# Substitutions in a minibinder against a cytochrome b5 heme-binding domain

The target was a eukaryotic cytochrome b5 heme-binding domain-containing protein.

Target sequence: MERRLGAVELSKYNGRDEAPIYISVKGVVYDCSAAAEFYGPGASYHVFAGKEVSRCLAKMLISDEEANAGWCNLTEEHREALDEWSAKYNEKYPVVGRFLPDDQFEERGAAMEP

Starting minibinder: SKEDEEEYLFIFKKAVKAIAFLMRRKGYSEEKIEKVKNLLVRIYIEHGGKYPFLVKSLNDFLNQLLKKVN

Predicted complex (target, then binder):
Amino acid sequence: MERRLGAVELSKYNGRDEAPIYISVKGVVYDCSAAAEFYGPGASYHVFAGKEVSRCLAKMLISDEEANAGWCNLTEEHREALDEWSAKYNEKYPVVGRFLPDDQFEERGAAMEP
Amino acid sequence: SKEDEEEYLFIFKKAVKAIAFLMRRKGYSEEKIEKVKNLLVRIYIEHGGKYPFLVKSLNDFLNQLLKKVN
């Protein structure tokens, strides 16, 4: 049975207090703990730790506001970038499970700039 | 490490593509886009390939870049 993690549960895995670092891309949760240089506390991309970051990666943004929000309204160019990021994560990091969106996930994303 | 360098290069290439796309949508000439690309290369080299090209606002980043090119 694969693990399903909502935003609250996922947020626990942010590399603080020796927690692992989990990041969700296209709804797949990856264990990125080996990349603490990028995602650990104090690192440049730490804002991604413990979050669903498809929109952020697609748009090349370090944004708490665009995390944990649906990505169905992305432009073709942003979707292509996201697919390349997804392939990179899948190549590099072990899969933990799947992200479980809340009821507002798609609505939040649809209200954001593509 | 070699793996870290490959990751930073991947990020850099994505940033160049993203900025060029934004500039085309805003109507900038290909000449100006090339100047900004060259600046991005310079920033990459000056930071040893470790510059954090993901940003809080791509528009603000572009505006900063444009102030540095002629």

None of these binders was made or tested, so every structure and binding effect here is a prediction.

## 1. A18K/F53M

We began with A18K/F53M, which was predicted to impair binding. It put a long, positive side chain on the binder's first helix and replaced an aromatic ring in its loop with flexible methionine. Neither the starting design nor the variant could be placed reliably on the target, so contacts offered no explanation. The start remained the parent sequence.

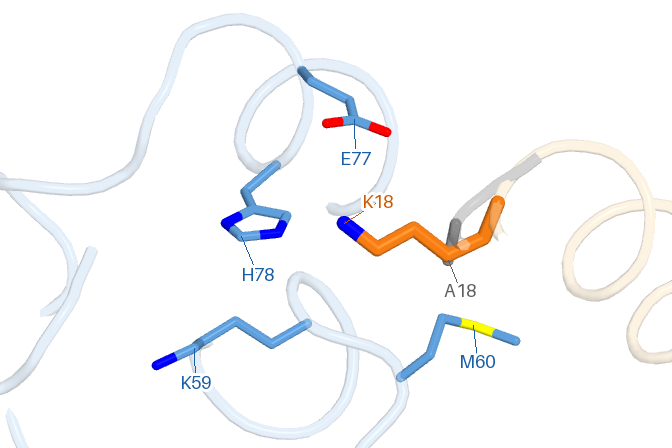
A18K near target K59, M60, E77 and H78, with the old side chain in gray, the new one in orange and target residues in blue. The close-ups each come from a single predicted structure, whose polar contacts are dashed; only those that persist from model to model count as bonds in the text.

## 2. F10V/V55L

With F10V/V55L, the modelled interaction got weaker. Binder position 10, in the first helix, traded its ring for a small branched side chain, while loop position 55 grew slightly. Valine suits helices poorly, but with the binding mode still uncertain, that was only a possible cause.

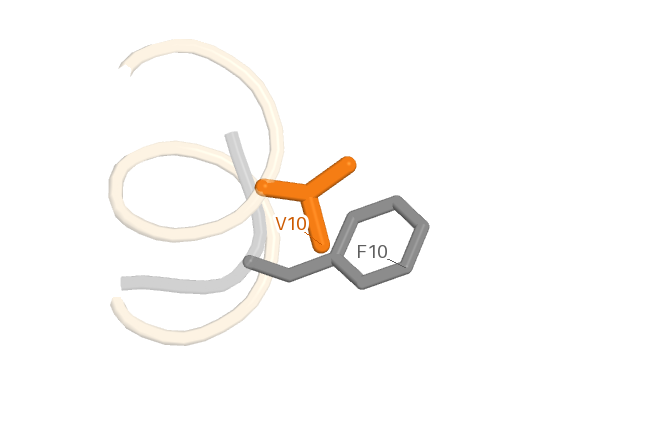
F10V, with the old binder laid onto the new pose and no target residue close enough to draw.

## 3. E7Q/Y8F

Next came E7Q/Y8F, and it was predicted to impair binding. These neighbors in the binder's first helix lost a negative charge and a hydroxyl group, respectively. Their shapes hardly changed, and no dependable pose emerged to account for the result.

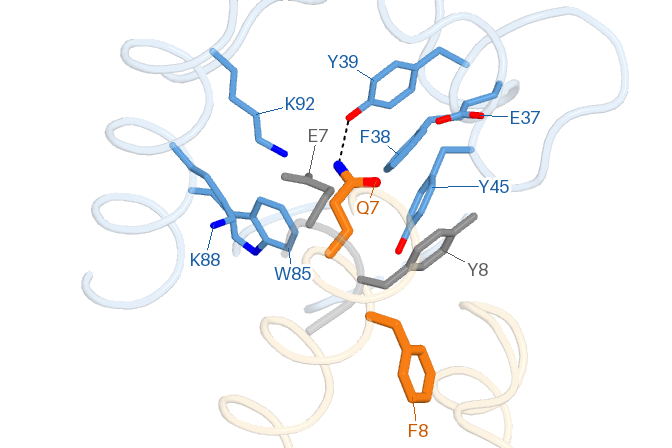
E7Q/Y8F with target E37, F38, Y39, Y45, W85, K88 and K92.

## 4. F10L/V55A

F10L/V55A weakened the modelled interaction. Leucine kept binder position 10 hydrophobic and is comfortable in a helix, while alanine trimmed the loop at position 55. The binder's placement stayed unresolved, so we could blame neither substitution in particular.

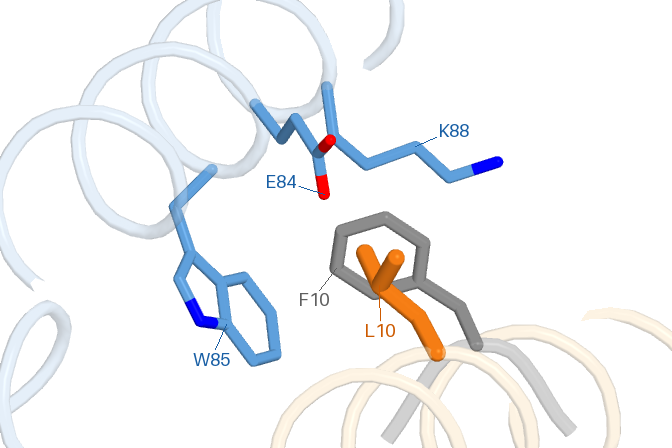
F10L beside target E84, W85 and K88.

## 5. I11W/K50H

The pair I11W/K50H was predicted to impair binding. It introduced a bulky indole into the binder's first helix and a shorter, mostly neutral side chain at position 50. Again there were no trustworthy contacts to interpret, and the starting design stayed the parent sequence.

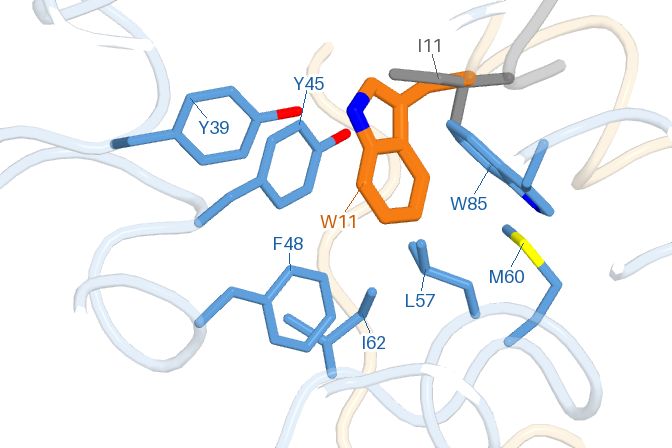
I11W among target Y39, Y45, F48, L57, M60, I62 and W85.

## 6. Y8H/K14R

With Y8H/K14R, the modelled interaction got much stronger. The binder now took up a well-defined position, with both new side chains of its first helix on the target. H8 rested against target F38. R14 lay along target M60, A81 and E84, forming a salt bridge with E84.

Why might this have helped? Arginine keeps lysine's charge but spreads it over a flat group well suited to pairing with a carboxylate, and histidine offers a compact, polar ring. Since they arrived together, we could not divide the credit. This variant became the parent sequence.

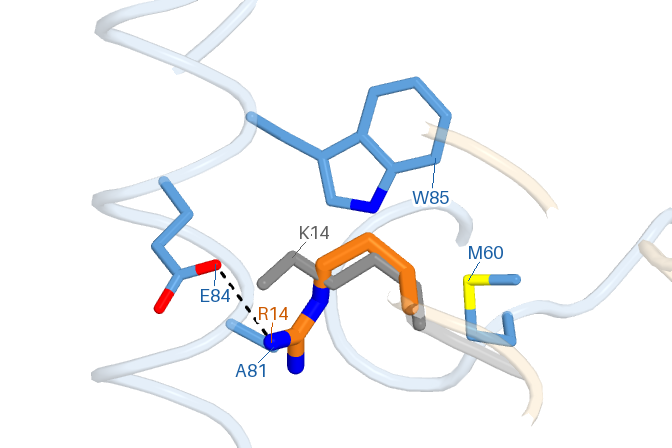
K14R with target M60, A81, E84 and W85.

## 7. E6Y/R25D

E6Y/R25D was predicted to impair binding severely. In the parent sequence, E6 had only grazed target K88, and R25, farther along the same helix, had no consistent partner. The variant lost its defined pose. Such sparse contacts did not explain that, although the altered charges may have disturbed the helix or its attraction to the target. We kept the parent sequence.

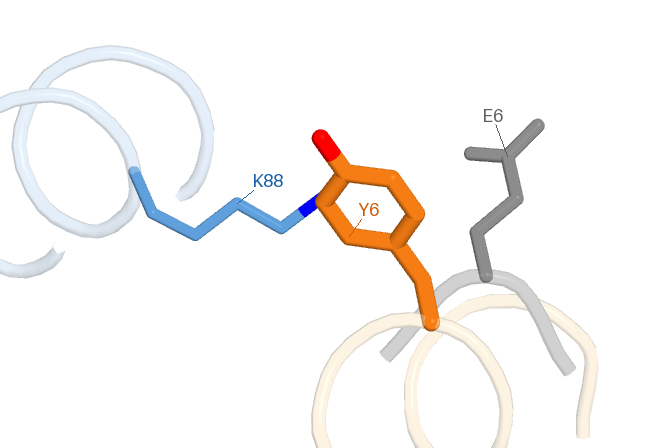
E6Y near target K88, with the variant laid onto the earlier design's pose.

## 8. N59D/K68R

For N59D/K68R, the prediction was a large improvement in binding. Both positions lay in the binder's third helix, and neither touched the target consistently before or after, so direct contacts did not explain the gain. An effect on the binder's own fold or overall charge was possible. Both substitutions were carried forward, joining H8 and R14 in the parent sequence.

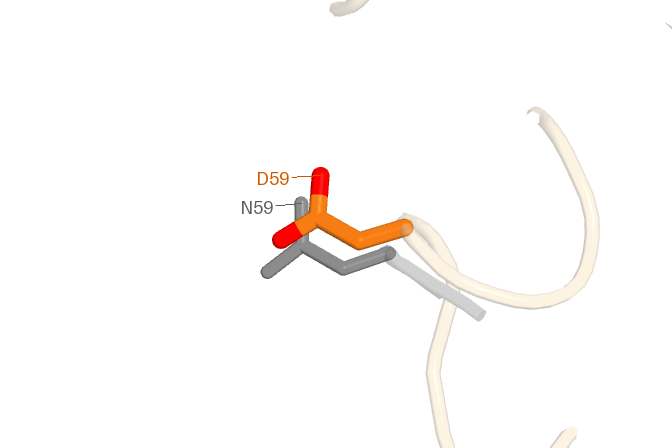
N59D, with no target residue close enough to draw.

## 9. F10V/P52M

The modelled interaction became far weaker with F10V/P52M. Binder F10 had nestled against target E84, W85 and K88, while P52 in the loop had leaned on target Y45. Afterward, the binder could no longer be placed with confidence. Valine probably covered too little of that surface, and losing proline may have loosened the loop. Either could have mattered, and we dropped both.

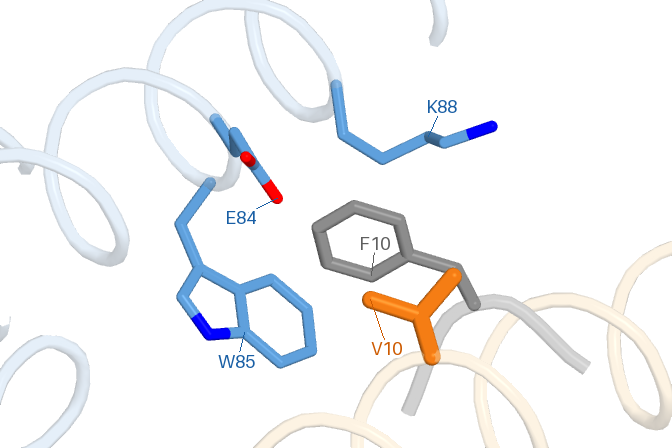
F10V beside target E84, W85 and K88.

## 10. I11A/A18P

I11A/A18P was predicted to impair binding greatly. Binder I11 had sat among the target's aromatic F38, Y45 and W85, whereas alanine reached only W85. Position 18 went from brushing target M60 to brushing M60, E77 and H78, but proline within a helix tends to bend it.

Elsewhere, binder K17 gained a salt bridge to target E80. However, binder D4 lost its salt bridge to target K92, H8 its hydrogen bond to target E37, and F53 its backbone hydrogen bond to target Y45. An underfilled aromatic patch, a distorted helix or both could have been responsible.

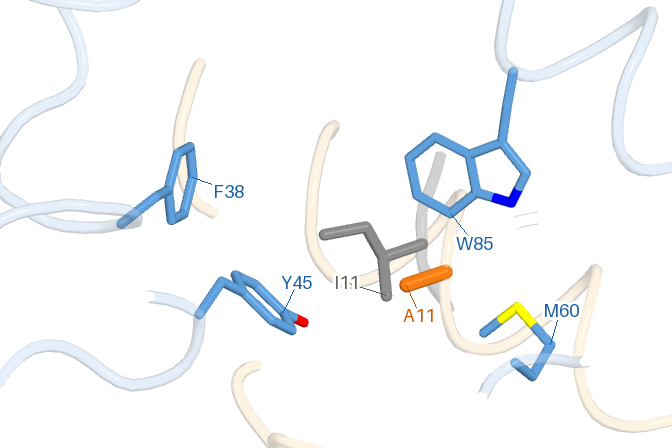
I11A with target F38, Y45, M60 and W85.

## 11. E7Q/K17Y

When E7Q/K17Y went into the parent sequence, the modelled interaction got weaker. Binder E7 had touched target F38 and K92, hydrogen-bonded to Y39 and Y93, and formed a salt bridge with K92. Glutamine kept the F38 contact and hydrogen-bonded to Y39, K92 and Y93, but it had no charge for a salt bridge.

Binder K17 had paired with target E84; tyrosine lay against E77 instead. Binder R14 gained contact with target W85, while binder D4 lost its bridge to K92. The new contacts apparently did not make up for the missing charge pairs.

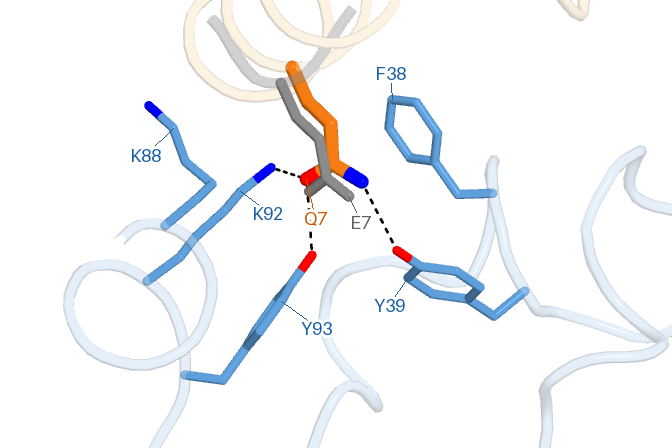
E7Q with target F38, Y39, K88, K92 and Y93.

## 12. E3D/F10R

A steep fall in predicted binding followed E3D/F10R. Binder E3 had hydrogen-bonded to target K92 through the backbone, something aspartate could in principle preserve. Arginine at position 10, though, replaced the ring against target W85 and brought positive charge near target K88. That made it the likelier culprit, but the variant had no reliable pose in which to check.

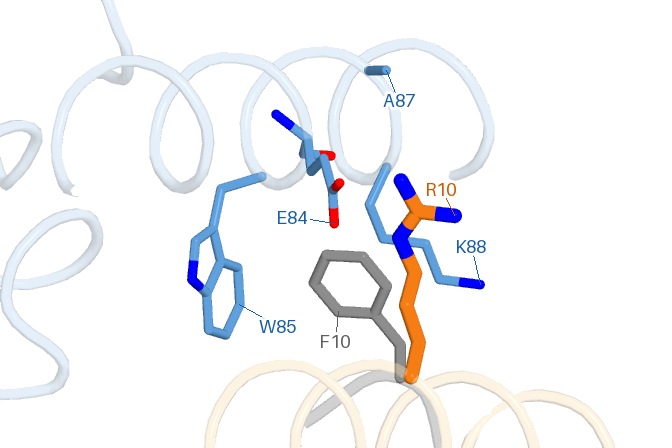
F10R near target E84, W85, A87 and K88, with the variant laid onto the earlier design's pose.

## 13. E7R/F10R

E7R/F10R made the modelled interaction much weaker, and the binder shifted on the target. R7 left the glutamate's partners, target F38, Y39, K92 and Y93, to lie against E84, A87 and K88, with salt bridges to E84 and E91. R10 also paired with E84 but lacked the phenylalanine's contacts with W85 and K88.

Binder H8 now hydrogen-bonded to target K88, and binder I11 met E84. Binder D4 left target F38 and K92, exchanging one like-charged neighbor, E37, for another, E91. New salt bridges, it seemed, were poor compensation for leaving the aromatic surface.

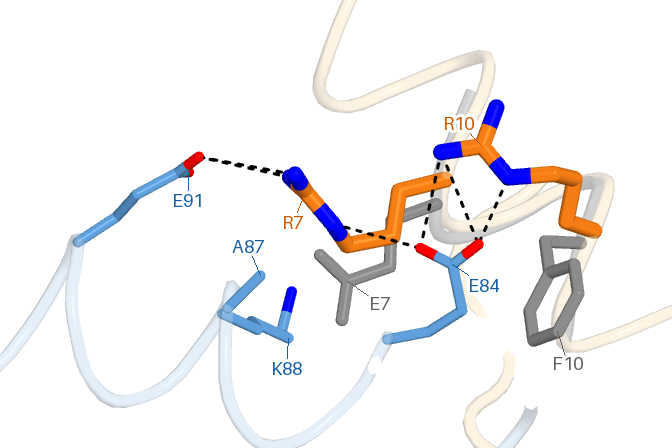
E7R/F10R with target E84, A87, K88 and E91, the old binder laid onto the new pose.

## 14. E6W/P52L

We then saw E6W/P52L, which was predicted to impair binding sharply. Binder W6 made fuller contact with target K88 than glutamate had, and binder F21 picked up target T75. In the loop, L52 touched target S44 in place of proline's partner, Y45.

Meanwhile, binder D4 lost target F38 and K92, and binder E7 lost its hydrogen bond to target Y39. The bulky tryptophan may have displaced the start of the helix, or the loop may have needed proline's rigidity.

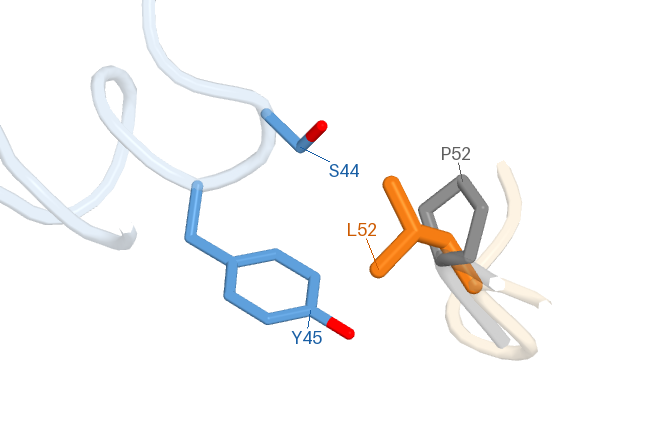
P52L beside target S44 and Y45.

## 15. E7Q/R14E

Binding was predicted to be impaired by E7Q/R14E. Binder Q7 retained contact with target F38 and hydrogen-bonded to Y39 and K92, but lost the Y93 bond and the K92 salt bridge. As in step 11, binder D4's bridge to K92 disappeared too.

In the parent sequence, R14 bridged to target E77 as well as E84. Glutamate still touched M60 and E84, but gave up A81 and those bridges, and set its negative charge beside E84. Poorer charge matching at both positions was the likely cause.

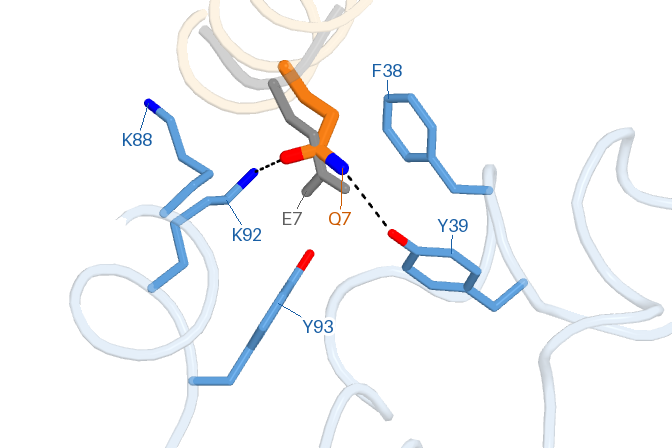
E7Q with target F38, Y39, K88, K92 and Y93.

## 16. F53L/S57Q

With F53L/S57Q, the modelled interaction got far weaker. In the binder's loop, F53 had made a backbone hydrogen bond to target Y45, and S57 had just skimmed target L61. The variant had no settled pose. Leucine has the same backbone, so that bond alone did not explain the loss. Perhaps the ring supported the loop's shape, or glutamine crowded it. The parent sequence stood.

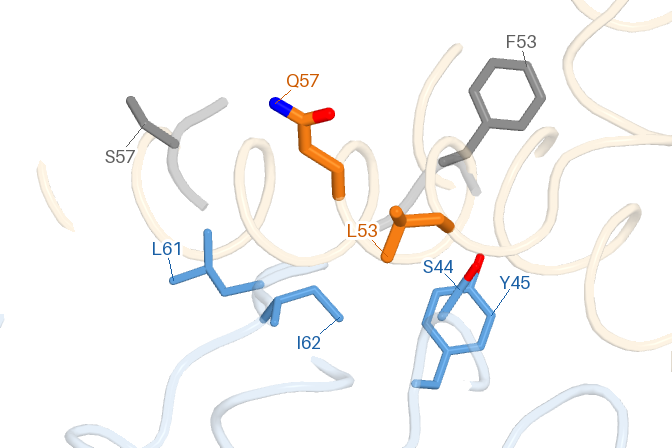
F53L/S57Q near target S44, Y45, L61 and I62, with the variant laid onto the earlier design's pose.

## The best design and what the target wanted

The best design came from step 8 and carried Y8H/K14R/N59D/K68R. It had a confidently modelled interface and was predicted to bind far better than the start.

Its sequence was: SKEDEEEHLFIFKRAVKAIAFLMRRKGYSEEKIEKVKNLLVRIYIEHGGKYPFLVKSLDDFLNQLLKRVN

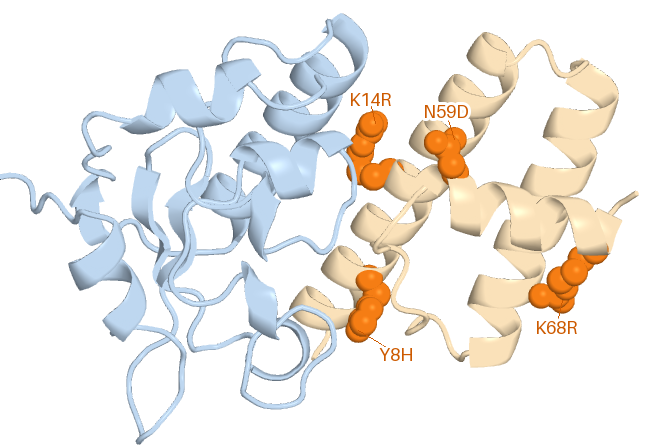
The whole final complex, with the target pale blue, the binder pale orange and side chains that differ from the start as orange spheres.

The predictions favored a first helix with a hydrophobic middle and matched charges on either side. In the middle, binder F10 and I11 supplied an aromatic ring and a branched side chain against target W85, with I11 also reaching F38 and Y45. On one side, acidic D4 and E7 paired with target K92, E7 hydrogen-bonded to Y39 and Y93, and the polar ring of H8 met E37 and F38. On the other, basic R14 and K17 paired with target E84, and R14 with E77 too.

The binder's loop supplied the rest. P52 and F53 engaged target Y45, hydrophobic L54 sat among Y45, F48, M60, I62 and W85, and V55 bonded backbone to backbone with M60 and I62. L54 was never varied, so its role rested on the model alone.

Because substitutions always came in pairs, advice on any single position remained an inference. Still, the predictions favored keeping H8, R14, D59 and R68, along with the loop's proline and phenylalanine. They argued against shrinking binder positions 10 or 11, putting charge at 10, neutralizing or reversing the charges at 7, 14 and 17, placing a large aromatic at 6, or introducing proline into the binding helix.